# Side-chain swaps in an antibody Fv against Immunity protein 35

The target is bacterial Immunity protein 35, or possibly one domain of it: MTPQTFRKKPVEIQARQLTAENVAEVAEWCGGLNVADLEWDYSQGAYYVPDGGGYVFAPFKTPGLVIRTLEGDHFAELTSFVICGVKGEFYSCKADIFAATYERI

Its site is mostly loop, offering aromatic side chains, exposed backbone and a few charges.

The starting Fv has a heavy chain (HC) and a light chain (LC): VH: EVKLVESGGGLVKPGGSLKLSCTASGIIFSKHAMSWVRQIPEKRLEWVASIESDGSTDYPDSVKGRFTISRDNVRNILYLQMSSLRSEDTALYYCAREPGFEYWGQGTLVTVSS VL: DIVMTQAAFSNPVTLGTSASISCRSTKSLYNKNYGDLLYWYLQKPGQSPQLLIYQAKKRFSGVPDRFSSSGSGTDFTLRISRVEAEDVGVYYCAQDLELPYTFGGGTKLEIK

Co-folded model of the target and the binder:
């Protein structure tokens, strides 16, 4: 059975670019974790998430946020875009990839 | 129980090359930033390389261009490729986890001598 | 580069009494999110360094409460109450506020 050819349907999404000034607001919008609000656990090598949230692995001292998904935790650094997909799922991509793949409408 | 074990040290002449290895267990290696730190014979400690989980690297000027840190996240091995070795590079080389260097191996000795 | 300065030797101490070890940096180690990014290590004879204190004041897991640290900015002090024979070794301070990460020269704790 040979591979079949498909064309992806065009979709519209919502996105916000992370900046030093808006990380907290974007984290609230996407339900993500602003790493600046978390304590680092040196024994685990990770940020501690209180109230039974466990640990998130993200770079120490690097500003940004963690998006927790069913596939795992994803770190979004400053200048990245946080995207709300068509199913309401959140993910991120780097600014150059965003510019290459999305346009403002 | 975190365990870091260095190997690959030895005697080498100035200008020579050597590749160090560090095997890691008891941590989720692929998720952590790792370092090489050396202990110079006068008991001084010097950071010599870092690699992030995403593969980004940093070096001090003393080794930049001569040392290359790398990682194999499948086999849980940290490497340090050293080239253009100098007598000043004679030291005990440790691998450690960043930040805080809270876990260290036992070290592997590199001696650079003519 | 941030230079970390320690005296090479502490005053010899009698078992069961207190010792203090000083560390100075050439630049403030303060980070707005994590406080002072200063670390203390002990290297016992023949062993690898072990972490005692992180973020200037917090004890690492398993470190006895007789180890404590004070100071801020550029001046830091490690205190060891009720010194035991197993505390003998060289104590290092270090910073990871900025690259290159740097260590003090080490302070040897001696028992008289």

Numbering runs sequentially along each chain. Binder residues carry HC or LC, and all others belong to the target. Every structure is a prediction, and every effect on binding is computed from it, not measured.

Initially, both chains surround Tyr42, HC CDR1 covers Phe57, and LC CDR1 meets Tyr47, Phe60 and Lys61. Each step is compared with the incumbent, the best design so far.

## Step 1: methionine in place of LC Asn31

LC Met31 on this target: probable improvement. The asparagine only grazes Lys61, whereas methionine rests against it, plausibly along the lysine's hydrocarbon stem. The swap is carried forward.

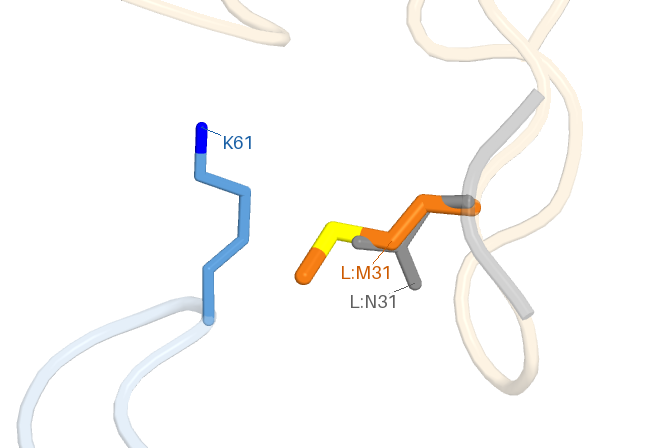
Methionine in place of LC Asn31 beside Lys61, with the old side chain gray, the new orange and the target blue. Throughout, dashed lines are the polar contacts of just the one model drawn; the discussion ignores those that don't recur across predictions.

## Step 2: histidine in place of HC Pro99

In this binder, HC His99 sharply reduces predicted binding. Proline fits against Trp40, Tyr42 and Phe60, but histidine keeps only Phe60. HC His32 also loses its hydrogen bond to the Gly45 backbone, and LC Leu37 leaves Phe60. The larger ring seems poorly seated in these surroundings, and is dropped.

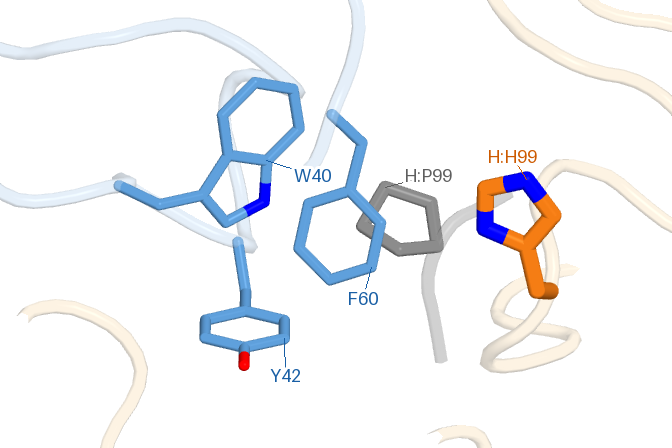
Histidine in place of HC Pro99, with Trp40, Tyr42 and Phe60.

## Step 3: leucine in place of LC Asn33

The LC Leu33 mutant is predicted to be affinity-neutral. Leucine firms up a marginal contact with Ala36, while LC Tyr34 stops packing against Tyr47. Gain and loss may cancel, and the incumbent stays.

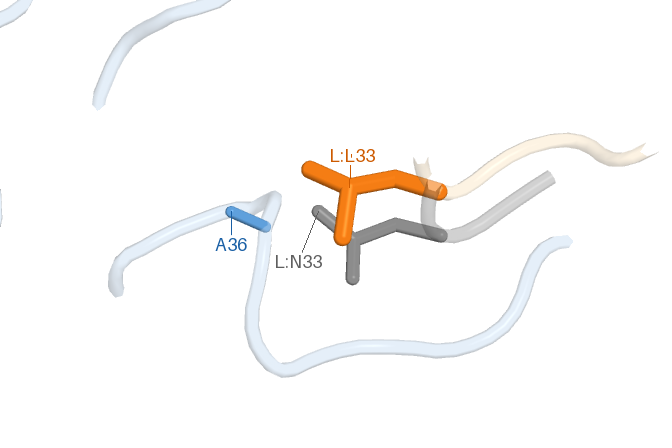
Leucine in place of LC Asn33, beside Ala36.

## Step 4: phenylalanine in place of HC Gly100

HC Phe100 on this target: probable large impairment. Glycine hardly reaches Tyr42, while the ring meets Trp40, Tyr42 and Phe60. However, HC Glu102 loses its packing on Tyr42, LC Tyr34 its packing on Tyr47, and HC His32 its Gly45 bond. The bulk probably displaces its neighbours, and glycine stays.

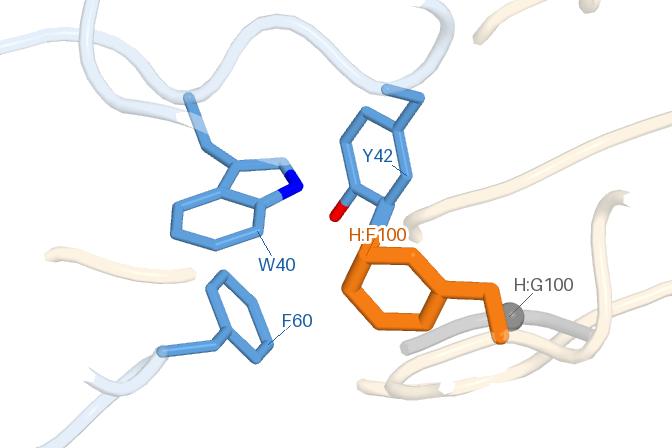
Phenylalanine in place of HC Gly100, with Trp40, Tyr42 and Phe60.

## Step 5: lysine in place of HC Glu102, isoleucine in place of LC Leu37, threonine in place of LC Glu98

Together, these swaps greatly reduce predicted binding and are dropped. Beforehand, HC Glu102 lies against Tyr42, LC Leu37 covers Phe60 and Lys61, and LC Glu98 skims Lys61. The variant cannot be placed reliably, so contacts cannot identify the cause.

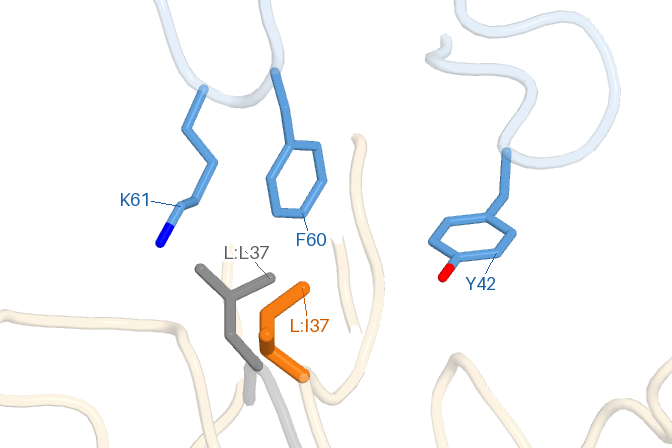
Isoleucine in place of LC Leu37, with Tyr42, Phe60 and Lys61.

## Step 6: arginine in place of HC Lys31, alanine in place of LC Met31

This mutant's computed class is strongly affinity-reducing. Arginine preserves the lysine's contact with Phe57, but alanine loses Lys61, and LC Tyr34 no longer packs against Tyr47. The shortened side chain is the likelier cause, though neither swap is isolated. Neither is kept.

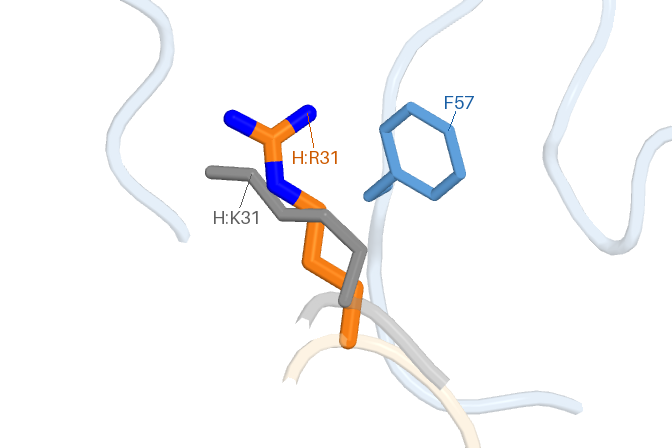
Arginine in place of HC Lys31, beside Phe57.

## Step 7: asparagine in place of HC Arg97, valine in place of HC Pro99

This pair on the target: probable severe impairment. In the incumbent, arginine hydrogen-bonds to the backbone of Tyr42 and Ser43, and proline sits against the aromatic cluster. Asparagine may be too short for those bonds, but the variant has no dependable pose to check. Both swaps are dropped.

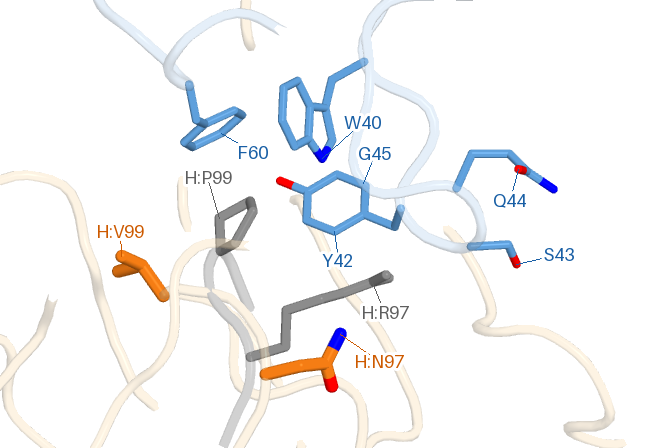
Asparagine and valine in place of HC Arg97 and HC Pro99, overlaid on the incumbent's pose near Trp40, Tyr42, Ser43 and Phe60.

## Step 8: lysine in place of both HC Arg97 and LC Asn33, leucine in place of LC Tyr39

In this binder, the trio greatly weakens modelled binding. HC Lys97 lacks arginine's backbone bonds, and LC Leu39 gives up tyrosine's hydrogen bond and close fit to Tyr42. The neighbouring contacts lost in step 4 disappear again. LC Lys33 settles against Ala36 and LC Asp96 gains a bond to Tyr42, without compensating. Charge alone may not replace arginine's branched hydrogen-bond donor. The incumbent stays.

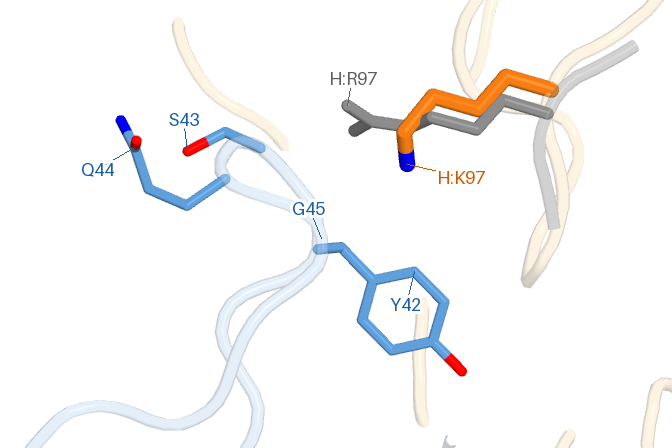
Lysine in place of HC Arg97, with Tyr42 through Gly45.

## Step 9: glutamine in place of HC His32, asparagine in place of LC Met31, phenylalanine in place of LC Asn33

This mutant is predicted to be affinity-reducing and is dropped. Glutamine keeps histidine's Gly45 bond and Phe57 contact, trading Gly45 packing for a Gln44 backbone bond. Phenylalanine leans on Ala36, while asparagine scarcely reaches Lys61. Undoing step 1 may outweigh the gains.

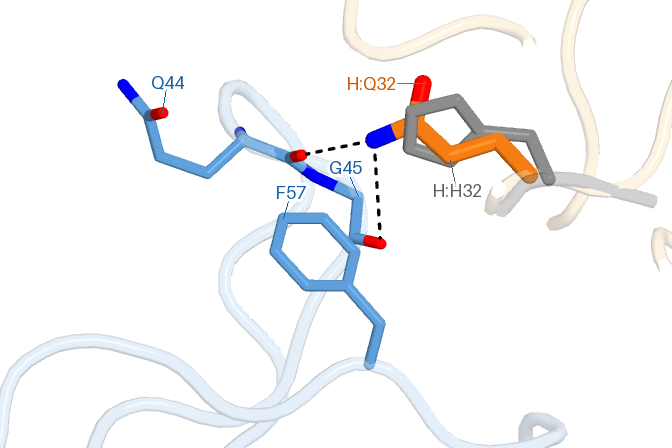
Glutamine in place of HC His32, with Gln44, Gly45 and Phe57.

## Step 10: glutamine in place of HC Glu102, leucine in place of LC Met31, tyrosine in place of LC Phe60

These swaps on the target: probable wash. Glutamine adds a bond to the Tyr42 backbone, and leucine maintains the Lys61 contact. Against that, LC Tyr60 sits more loosely on Tyr42 and Ser43, and HC His32 loses its Gly45 bond. None is kept.

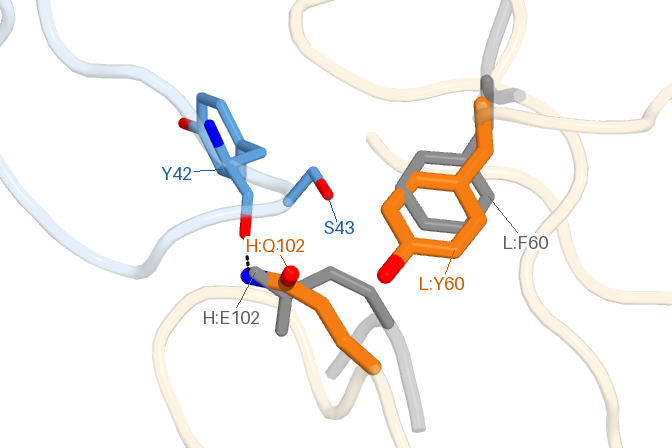
Glutamine and tyrosine in place of HC Glu102 and LC Phe60, with Tyr42 and Ser43.

## Step 11: histidine in place of HC Pro99, threonine in place of HC Glu102

In this binder, the pair boosts predicted binding. Histidine gives up proline's Tyr42 contact but holds Trp40 and Phe60, while threonine stays against Tyr42. HC Tyr103 gains packing and a hydrogen bond with Ser43, and LC Tyr34 bonds to the Lys61 backbone. The HC His32 and LC Leu37 losses of step 2 recur.

Only threonine separates this variant from that one, so a shorter, uncharged neighbour may let the loop accommodate histidine. Both swaps are carried forward.

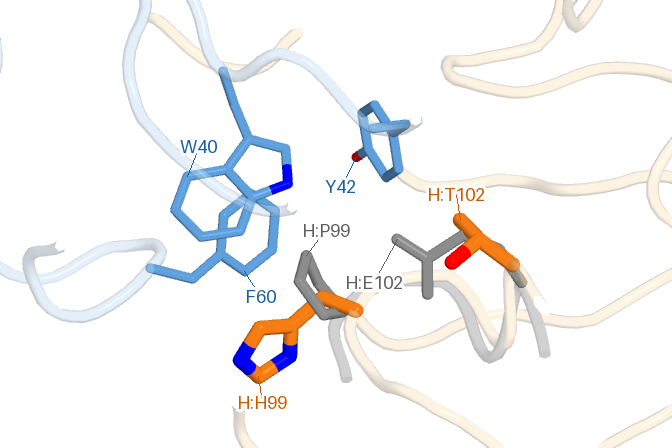
Histidine and threonine in place of HC Pro99 and HC Glu102, with Trp40, Tyr42 and Phe60.

## Step 12: leucine in place of LC Asn33, histidine in place of LC Tyr34

This mutant's computed class is affinity-reducing. Leucine gains Ala36, but histidine merely rests on Lys61, without tyrosine's hydrogen bonds or its packing against Tyr47 and Phe60. HC His99 also loses Trp40. Poorer coverage of the aromatics probably explains the decline, and the incumbent stays.

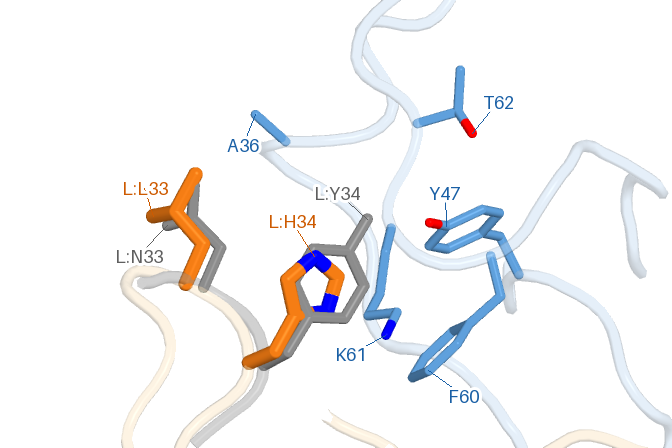
Leucine and histidine in place of LC Asn33 and LC Tyr34, with Ala36, Tyr47, Phe60 and Lys61.

## Step 13: asparagine in place of LC Met31, leucine in place of LC Asn33, histidine in place of LC Tyr34

This trio on the target: probable improvement. Asparagine largely releases Lys61, and leucine now spans Ala36, Lys61, Thr62 and Pro63. Histidine nests among Trp40, Tyr47 and Phe60, hydrogen-bonding to Tyr47 and the Phe60 backbone. LC Leu37 regains Phe60.

The only difference from step 12 is LC Asn31. Methionine, useful earlier, may compete with leucine for room beside Lys61. All three swaps are carried forward.

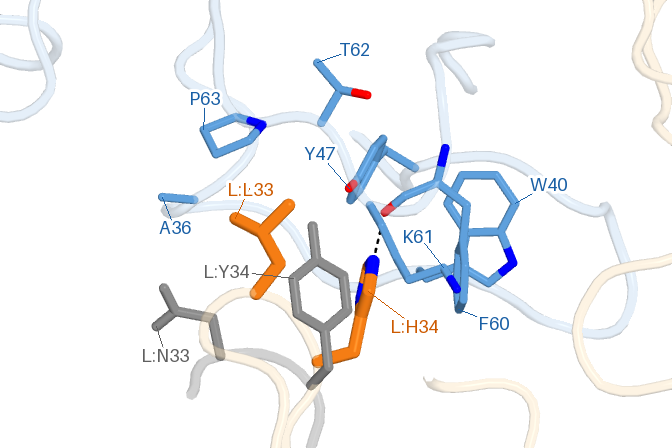
Leucine and histidine in place of LC Asn33 and LC Tyr34, with Ala36, Trp40, Tyr47 and Phe60 through Pro63.

## Step 14: threonine in place of LC Tyr54, glutamate in place of LC Leu97, proline in place of LC Glu98

In this binder, these swaps leave predicted binding about level. Threonine retains Tyr42, and proline, like its predecessor, only brushes Lys61. LC Glu97 adds a salt bridge to Lys61, perhaps offset by HC His99 losing Trp40. None is kept.

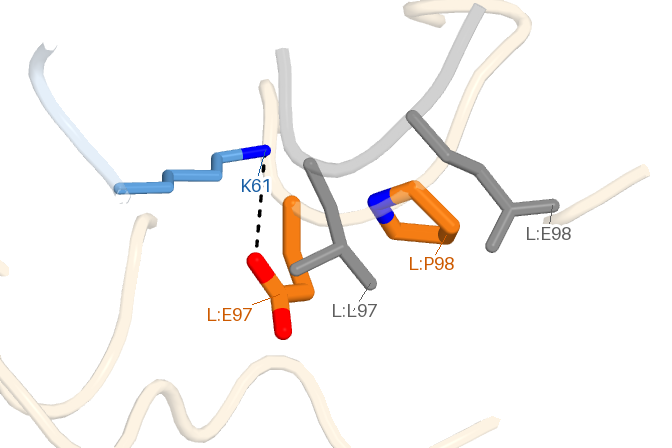
Glutamate and proline in place of LC Leu97 and LC Glu98, beside Lys61.

## Step 15: isoleucine in place of LC Leu97

The LC Ile97 mutant is predicted to be affinity-neutral. Either residue bonds to Lys61 through its own backbone, so the side chain probably matters little. Leucine stays.

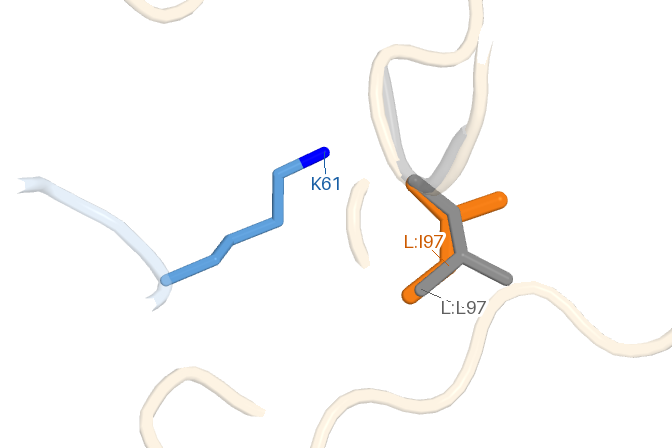
Isoleucine in place of LC Leu97, beside Lys61.

## Step 16: leucine in place of LC Tyr54

LC Leu54 on this target: probable wash. Leucine meets Tyr42 as tyrosine does, suggesting that this framework position needs no ring. The incumbent stays.

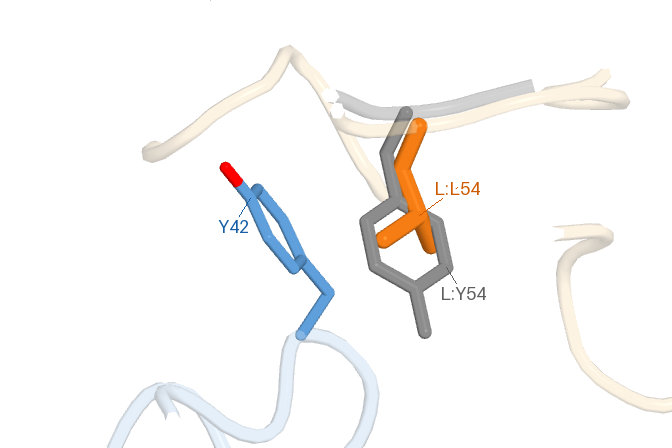
Leucine in place of LC Tyr54, beside Tyr42.

## Step 17: leucine in place of HC Arg97, phenylalanine in place of HC Thr102, tryptophan in place of LC Gln55

Together, these swaps sharply reduce expected binding and are dropped. All three incumbent residues engage Tyr42, and the variant finds no trustworthy placement. Leucine cannot supply arginine's hydrogen bonds and the rings may crowd Tyr42, but neither explanation is isolated.

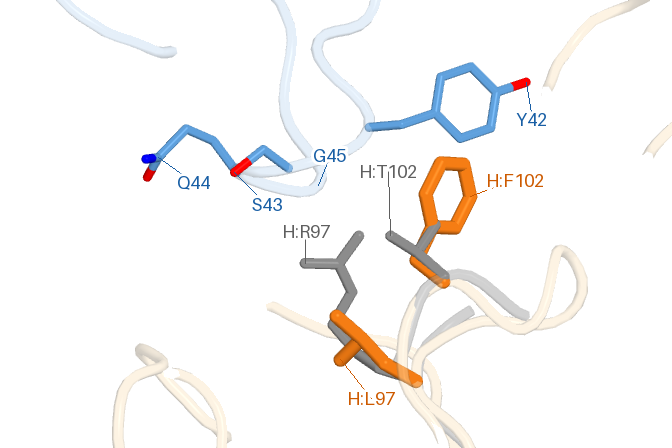
Leucine and phenylalanine in place of HC Arg97 and HC Thr102, overlaid on the incumbent's pose near Tyr42 through Gly45.

## What this target wants

The best design is that of step 13: VH: EVKLVESGGGLVKPGGSLKLSCTASGIIFSKHAMSWVRQIPEKRLEWVASIESDGSTDYPDSVKGRFTISRDNVRNILYLQMSSLRSEDTALYYCAREHGFTYWGQGTLVTVSS VL: DIVMTQAAFSNPVTLGTSASISCRSTKSLYNKLHGDLLYWYLQKPGQSPQLLIYQAKKRFSGVPDRFSSSGSGTDFTLRISRVEAEDVGVYYCAQDLELPYTFGGGTKLEIK

It carries HC His99, HC Thr102, LC Leu33 and LC His34. Its interface is confidently modelled, and its predicted binding is far better than at the start.

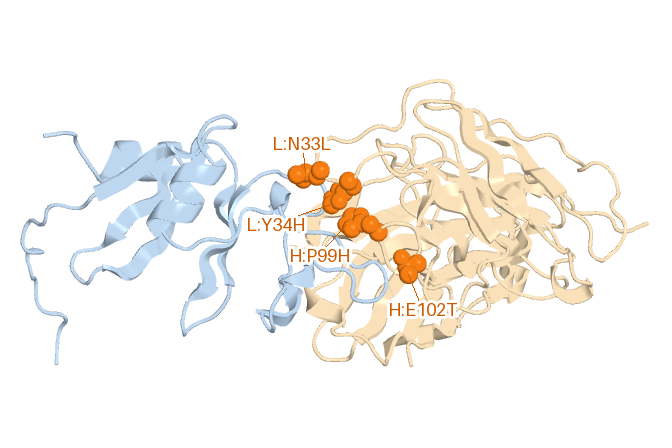
The final complex, with the target pale blue, the binder pale orange and changed side chains as orange spheres.

The predictions favor enclosing Tyr42 with LC Tyr39 and its neighbours, while HC Arg97 and HC Tyr103 hydrogen-bond to that loop's backbone. HC CDR1 covers Phe57, and LC Lys58 pairs with Glu39.

They also favor matched sets of side chains. HC His99 suits Trp40 and Phe60 when accompanied by small, neutral HC Thr102. Hydrophobic LC Leu33 and the hydrogen-bonding ring of LC His34 suit the surface around Tyr47 and Lys61 alongside LC Asn31, but not LC Met31. LC positions 54 and 97 are tolerant.

The predictions argue against bulk at HC Gly100 and against replacing HC Arg97, although the latter is only tested in combinations. They give little reward to a new contact that unseats established ones.